# Mutating a nanobody against a HicA family toxin

The target was a type II toxin-antitoxin system HicA family toxin from Oscillatoriales.

Target sequence: MPTSGFYKLPELDLSDIAIEDVINYVTNHGWKPSKNHSSHLLIFDGPVDNYGEPIRLVLPTNHNYTDAELRMTEAIDLLANVEERDHQEILESLKEIQKQYVSN

Starting nanobody, numbered sequentially along the chain: EVQLVESGGGLVQPGGSLRLSCTASGMDNVIFAMGWYRQAPGNQRELAATIYLMEGPKYADSVKGRFTISRDKNTVYLQMNSLKPEDTAVYYCHLALALSWDDVEEYWGQGTQVTVSS

Structure prediction before any mutation:
Amino acid sequence: MPTSGFYKLPELDLSDIAIEDVINYVTNHGWKPSKNHSSHLLIFDGPVDNYGEPIRLVLPTNHNYTDAELRMTEAIDLLANVEERDHQEILESLKEIQKQYVSN
Amino acid sequence: EVQLVESGGGLVQPGGSLRLSCTASGMDNVIFAMGWYRQAPGNQRELAATIYLMEGPKYADSVKGRFTISRDKNTVYLQMNSLKPEDTAVYYCHLALALSWDDVEEYWGQGTQVTVSS
């Protein structure tokens, strides 16, 4: 089980980040849609952990759900930790994906 | 309530061009797919072009190289070049909103007529 109960999540400015930006980002980085699905969530499987289980990234399907901001923050925090990058670097990468998506 | 507003159809000569647009409003769900299907009289509705989440644009073989689909937020555009009489059809905007990886909610526009004739 994750230890997030003792870990304070960062305060991130998500106002310019769409759920689709994160989806496109993780897809480009080898994450795959999880075979396990839940209503109103989009779940990805990433690299396996030390126990052989894929690390899971959980995204909301809708920006306006009560838990959407929390799930987006948790997802970005997970990416920063997995990739060993600063949260701002992840946010900048997400904004770069957004520009490529819009111009296509 | 989800609404799709289509525009850009009309009558054009063979070899001509048209640009279709469709704007979706009234939803906040992730868009799984957005694009265009078409239906000629007496035929079944078929894919023309769509943009899928994660996989990008996909085209019917019959329109590859002539049609270009693009998306700007909640608006999708279909640039149709080198039009042929066999492209004559009603073009329907299609929207699929993601509820999970295995479940979508689909919406269709009212259709716009494209007629390619001399």

All structures and binding outcomes here were computed, and none was measured.

## Step 1: glycine in place of Asp28

With glycine in place of Asp28 in the binder's CDR1, predicted affinity rose. The aspartate had rested against the target's Asn64 and hydrogen-bonded to it. Glycine instead made a backbone-to-backbone hydrogen bond with the target's His63, perhaps because its flexibility let the main chain approach more closely. This variant became the working design.

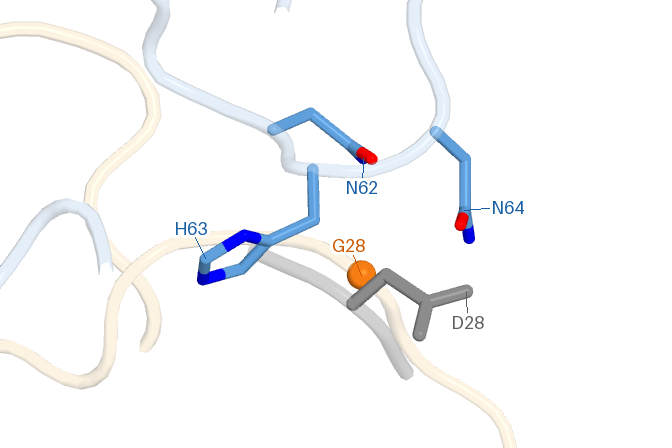
Glycine in place of Asp28 near the target's Asn62, His63 and Asn64, with the old side chain gray, the new residue orange and target residues blue. In every panel, a dashed line is a polar contact in that particular model; the text follows the consensus of the predictions, so the two can differ.

## Step 2: arginine in place of Ile31, histidine in place of Ser100

Arginine in place of Ile31 (CDR1) and histidine in place of Ser100 (CDR3) sent predicted affinity down sharply. Ile31 had grazed the target's Glu20, and Ser100 had lightly touched its Ser38, Leu41, Leu42 and Thr61. The variant could not be placed reliably on the target. Both replacements were larger, so crowding was plausible, but neither could be singled out. The pair was dropped.

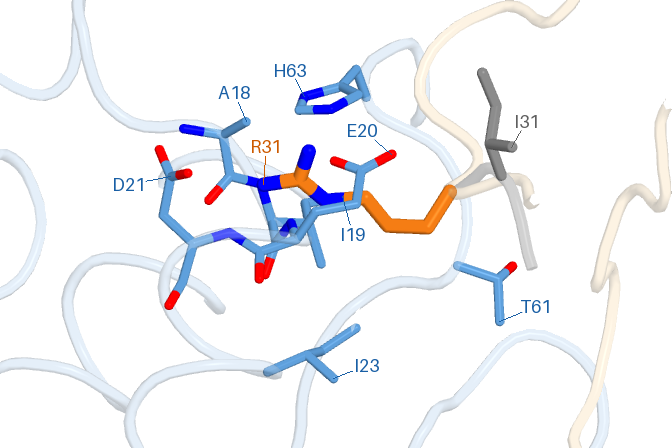
Arginine in place of Ile31, overlaid on the earlier pose near the target's Ile19, Glu20 and Asp21.

## Step 3: glutamate in place of Gly28, leucine in place of Val30

Glutamate in place of Gly28 and leucine in place of Val30, both in CDR1, caused a large fall in predicted affinity. Glu28 lost the backbone bond to the target's His63 and only skimmed that loop. Val30 had nestled among the target's Ile19, Glu20, Ile23, Leu42 and Thr61, whereas leucine kept only Ile19, Glu20 and the backbone bond to Thr61. The binder's Asn29 also switched from Asn62 to Thr61. The extra bulk probably unseated CDR1, and neither mutation was kept.

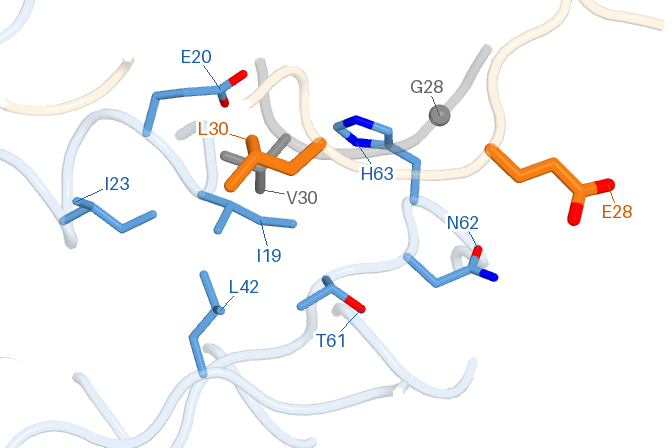
Leucine in place of Val30 and glutamate in place of Gly28, with the target's Ile19, Ile23, Leu42, Thr61 and His63.

## Step 4: asparagine in place of Asp102

Asparagine in place of Asp102, in CDR3, left predicted affinity about level. Both residues lay against the target's His37 and hydrogen-bonded to it, suggesting that this contact did not need a negative charge. The working design retained aspartate.

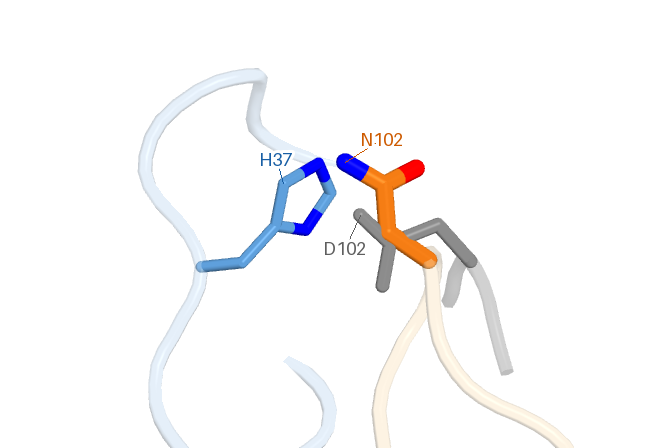
Asparagine in place of Asp102 beside the target's His37.

## Step 5: serine in place of Ile31, phenylalanine in place of Leu53

When serine in place of Ile31 was combined with phenylalanine in place of Leu53 (CDR2), predicted affinity fell steeply. Leu53 had sat against Glu20 and Ile23 on a target helix, with Ile31 brushing the same glutamate. No dependable binding arrangement emerged for the variant, so its contacts could not explain the loss. Both mutations were discarded.

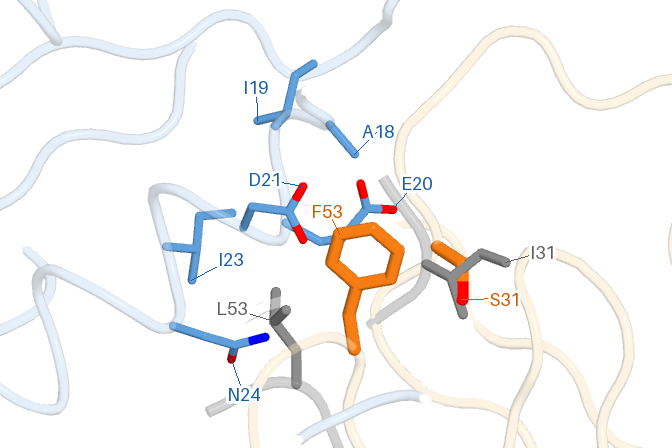
Phenylalanine in place of Leu53 and serine in place of Ile31, overlaid on the earlier pose near the target's Glu20, Ile23 and Asn24.

## Step 6: methionine in place of Phe32, tyrosine in place of Leu99

Methionine in place of Phe32 (CDR1) and tyrosine in place of Leu99 (CDR3) raised predicted affinity. Neither residue at position 32 touched the target consistently, and Tyr99 made the same backbone bond to the target's His40 as leucine had. The contacts therefore did not explain the gain. Both mutations entered the working design.

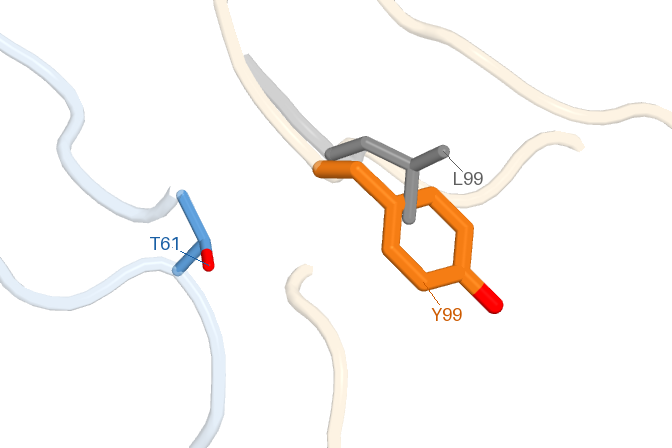
Tyrosine in place of Leu99 near the target's Thr61.

## Step 7: histidine in place of Met27, phenylalanine in place of Ile31

Histidine in place of Met27 and phenylalanine in place of Ile31, both in CDR1, lowered predicted affinity. His27 gave up methionine's faint contact with the target's Asn64, while Phe31 preserved a backbone hydrogen bond to its Glu20. Farther away, the binder's Asp102 stopped leaning on the target's His37. These modest changes did not reveal which mutation was responsible, and both were left behind.

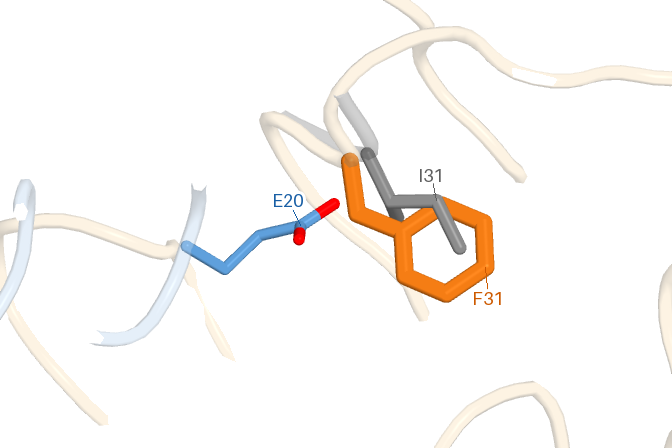
Phenylalanine in place of Ile31 beside the target's Glu20.

## Step 8: leucine in place of Trp101

With leucine in place of Trp101 in CDR3, predicted affinity fell. Tryptophan had covered the target's Pro33, Leu42 and Phe44 while hydrogen-bonding to the backbone of Ile43. Leucine still reached this hydrophobic patch, but its side chain had no donor for that bond. The binder's Asn29 also loosened from the target's Asn62, and Met54 lost a backbone bond to Asn24. Tryptophan stayed, its broad ring and polar NH apparently suiting the exposed strand.

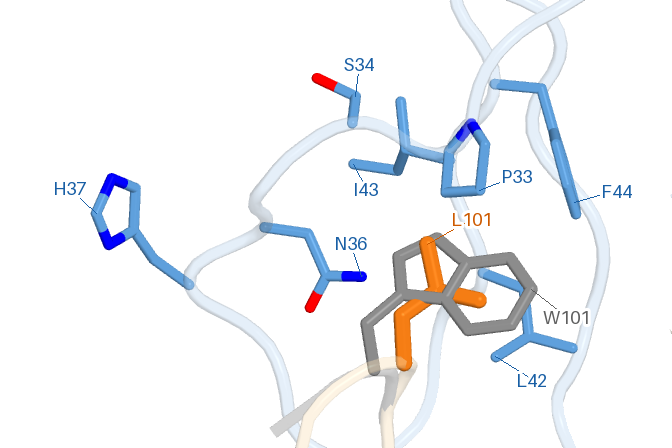
Leucine in place of Trp101 among the target's Pro33, Leu42, Ile43 and Phe44.

## Step 9: phenylalanine in place of Tyr99

Phenylalanine in place of Tyr99 made no appreciable difference to predicted affinity. The backbone bond to the target's His40 survived, and the tyrosine hydroxyl seemed dispensable. The working design kept Tyr99.

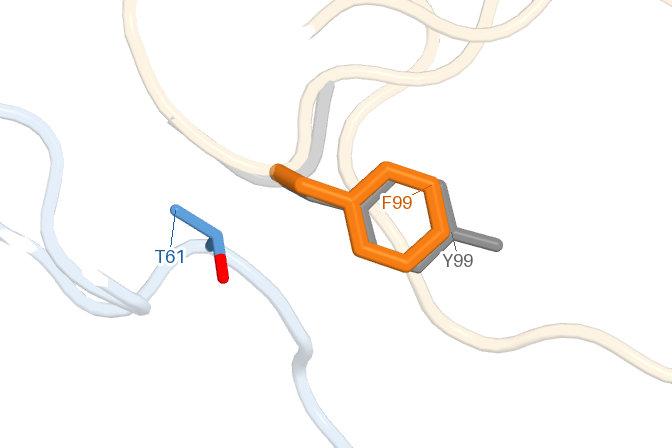
Phenylalanine in place of Tyr99 near the target's Thr61.

## Step 10: proline in place of Val30, aspartate in place of Ile31

After proline in place of Val30 and aspartate in place of Ile31 were introduced, predicted affinity plunged. The original residues had made backbone bonds to the target's Thr61 and Glu20, respectively, but the variant had no trustworthy placement. Proline lacks a backbone NH and restricts loop shape, while aspartate would bring negative charge near Glu20. Either might have mattered, and neither was adopted.

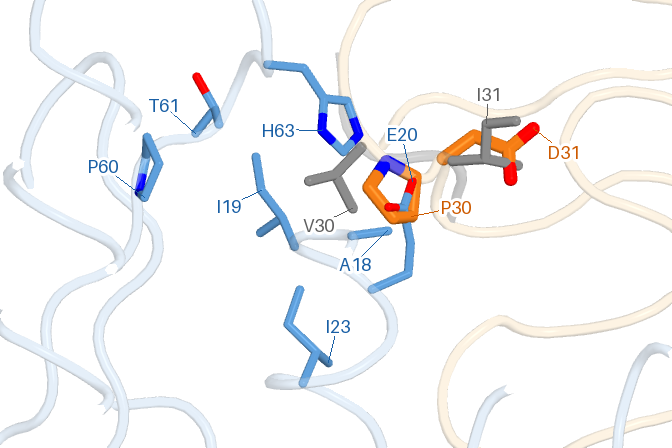
Proline in place of Val30 and aspartate in place of Ile31, overlaid on the earlier pose near the target's Ile19, Glu20 and Thr61.

## Step 11: isoleucine in place of Tyr52, leucine in place of Ala98

Isoleucine in place of Tyr52 (CDR2), together with leucine in place of Ala98 (CDR3), brought a rise in predicted affinity. Position 52 had no lasting target contact before or after. Alanine had only just reached the target's Leu42 and Thr61, whereas Leu98 settled against Leu42.

Meanwhile, the binder's Val30 left Leu42, Asn29 loosened from the target's Asn62, and Tyr99 lost its bond to His40. Better hydrophobic coverage may have outweighed these losses, although the leucine was never tested alone. Both mutations joined the working design.

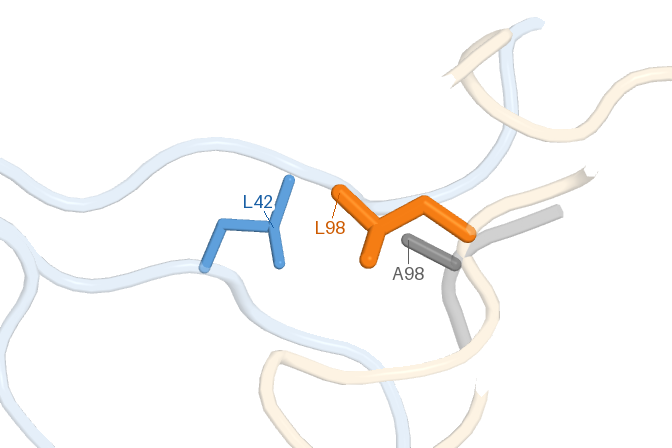
Leucine in place of Ala98 beside the target's Leu42.

## Step 12: tyrosine in place of Leu53

Tyrosine in place of Leu53 cut predicted affinity severely. Leucine had contacted the target's Glu20 and Ile23, but tyrosine retained only Glu20. Next door, the binder's Met54 lost its backbone bond to the target's Asn24 and its contact with Phe44. The ring probably disturbed how CDR2 sat on the helix, and Leu53 remained.

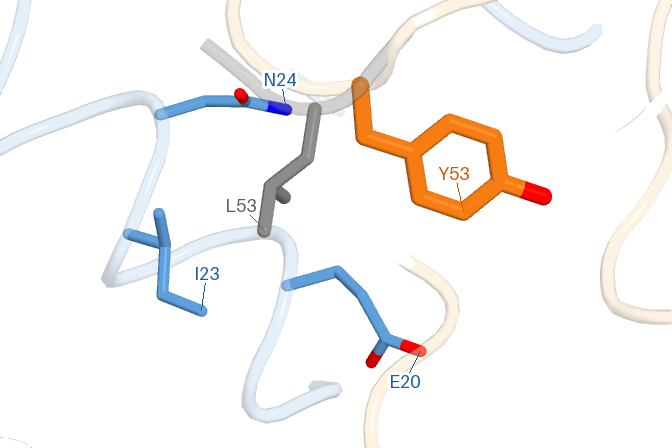
Tyrosine in place of Leu53 near the target's Glu20, Ile23 and Asn24.

## Step 13: leucine in place of Asn29, phenylalanine in place of Leu53

With leucine in place of Asn29 (CDR1) and phenylalanine in place of Leu53, predicted affinity fell a long way. Leu29 exchanged a hydrogen bond to the target's Asn62 for close contact with Thr61 and Asn62, and Phe53 extended its reach to Asn24. However, the binder's Val30 came away from Thr61, losing their backbone bond, and Ile31 lost its bond to Glu20. CDR1 appeared to have shifted, and the pair was not retained.

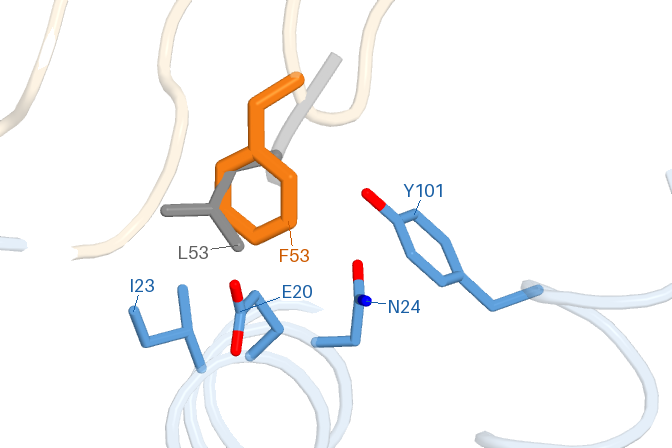
Phenylalanine in place of Leu53 with the target's Glu20, Ile23, Asn24 and Tyr101.

## Step 14: lysine in place of Met54, serine in place of Tyr99

Lysine in place of Met54 (CDR2) and serine in place of Tyr99 produced a steep fall in predicted affinity. Lysine kept methionine's contacts with the target's Ile23, Asn24 and Thr27 but lost Phe44. Serine gave up tyrosine's glancing contacts with the target's Ser39 and Thr61. A charge beside a hydrophobic patch was a plausible cause, though the serine could also have contributed. Neither was carried forward.

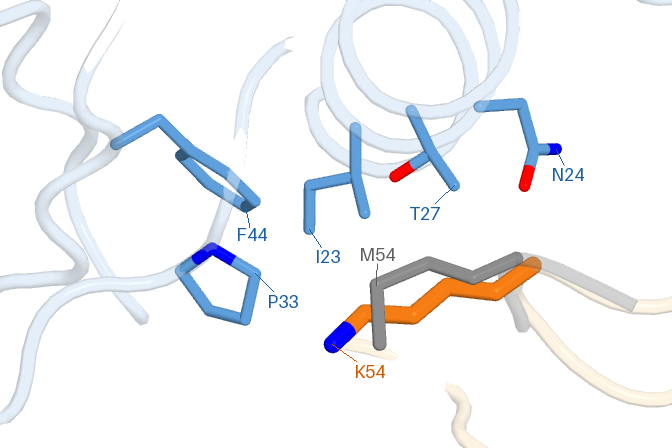
Lysine in place of Met54 among the target's Ile23, Asn24, Thr27, Pro33 and Phe44.

## Step 15: phenylalanine in place of Leu53

Phenylalanine in place of Leu53, on its own, made predicted affinity fall sharply. The ring added the target's Asn24 to leucine's contacts, and the binder's Tyr99 gained a backbone bond to Thr61. Yet the binder's Ile31 and Met54 lost their backbone bonds to Glu20 and Asn24, and Val30 loosened from Thr61. The ring seemed to gain contact by displacing its neighbors, so this mutation may have accounted for much of the loss in steps 5 and 13. It was set aside.

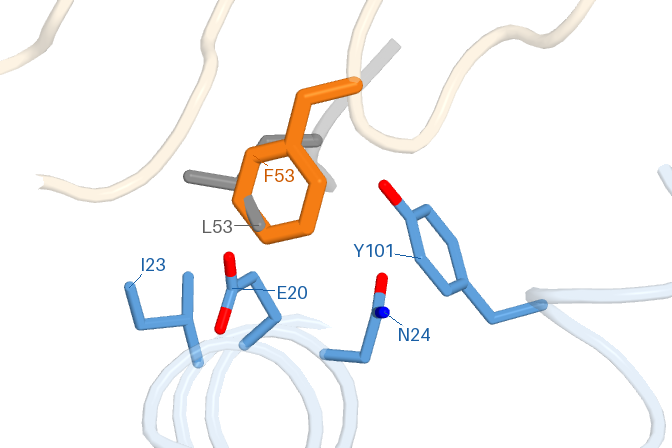
Phenylalanine in place of Leu53 near the target's Glu20, Ile23, Asn24 and Tyr101.

## Step 16: valine in place of Leu53

Valine in place of Leu53 reduced predicted affinity. It touched the same target residues, Glu20 and Ile23, so the contacts offered no clear explanation. The shorter side chain may have filled the space less completely, whereas the aromatic rings had probably overfilled it. Leucine stayed.

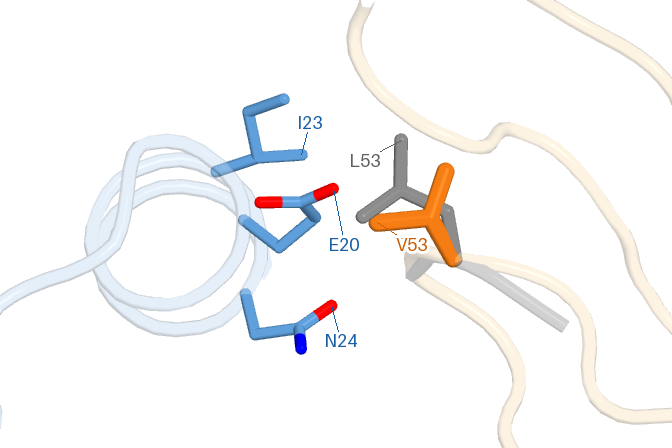
Valine in place of Leu53 beside the target's Glu20, Ile23 and Asn24.

## Step 17: leucine in place of Tyr99, threonine in place of Ser100

With leucine in place of Tyr99 and threonine in place of Ser100, predicted affinity held roughly steady. Leucine skimmed the target's Ser39 and Thr61 as tyrosine had. Threonine rested against Ser39, replacing serine's light contacts with Ser38 and Leu42, and the binder's Ile51 met the target's Val102. The added contacts brought no evident benefit, and the working design was unchanged.

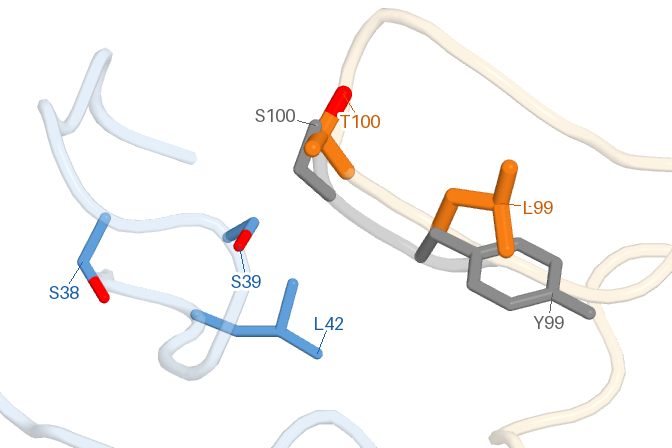
Leucine in place of Tyr99 and threonine in place of Ser100, with the target's Ser38, Ser39 and Leu42.

## Step 18: threonine in place of Ile31

Threonine in place of Ile31 left predicted affinity essentially unchanged. The bond to the target's Glu20 persisted, as suited a contact made through the binder's backbone, and threonine shared isoleucine's branched shape. The binder's Asn29 gained contacts with the target's Thr61 and Asn62, and Ile51 with Val102, to no clear advantage. Ile31 was retained.

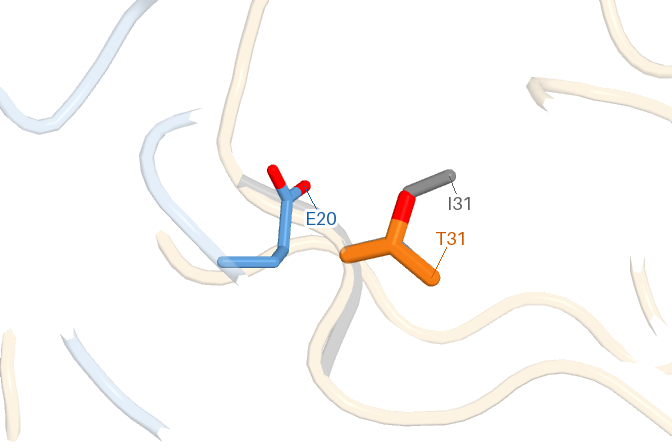
Threonine in place of Ile31 beside the target's Glu20.

## The final design

The best design came from step 11 and carried Gly28, Met32, Ile52, Leu98 and Tyr99. Its predicted affinity was far above that of the starting nanobody, and its interface was modelled with confidence.

Final sequence: EVQLVESGGGLVQPGGSLRLSCTASGMGNVIMAMGWYRQAPGNQRELAATIILMEGPKYADSVKGRFTISRDKNTVYLQMNSLKPEDTAVYYCHLALLYSWDDVEEYWGQGTQVTVSS

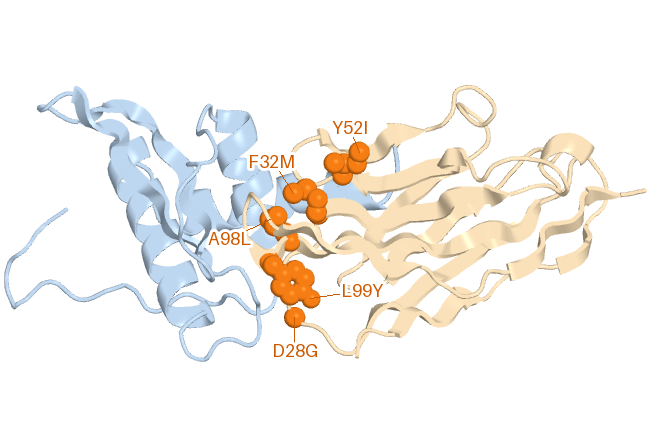
The final complex, with the target pale blue, the binder pale orange and side chains that differ from the start as orange spheres.

## What this target wants from a binder

The predictions favored a compact CDR1 held by backbone hydrogen bonds, from Gly28 to the target's His63, Val30 to Thr61 and Ile31 to Glu20. Asn29 added a hydrogen bond to the target's Asn62, and Val30 fitted against its Ile19 and Ile23.

Along the target's helix, they favored medium-sized hydrophobic side chains: leucine at binder position 53 against Glu20 and Ile23, and methionine at 54 against Ile23, Thr27 and Phe44. In the final model, the binder's framework Arg71 also formed a salt bridge with Glu20, and Pro57 touched the target's Asn104, though neither was mutated.

On the target's strand, they favored Trp101, which combined hydrophobic coverage with a hydrogen bond to the Ile43 backbone, accompanied by Leu98 against Leu42. There was latitude for threonine at binder position 31, phenylalanine at 99, asparagine at 102, and leucine at 99 paired with threonine at 100.

The predictions argued most clearly against aromatic rings at binder position 53, and also against valine there or leucine at 101. Added bulk at 28 and 30, proline at 30, charge at 31 and lysine at 54 were suspect, but each was tested only in a pair. Extra contacts generally failed to raise predicted affinity when the backbone bonds of CDR1 and CDR2 were lost in exchange.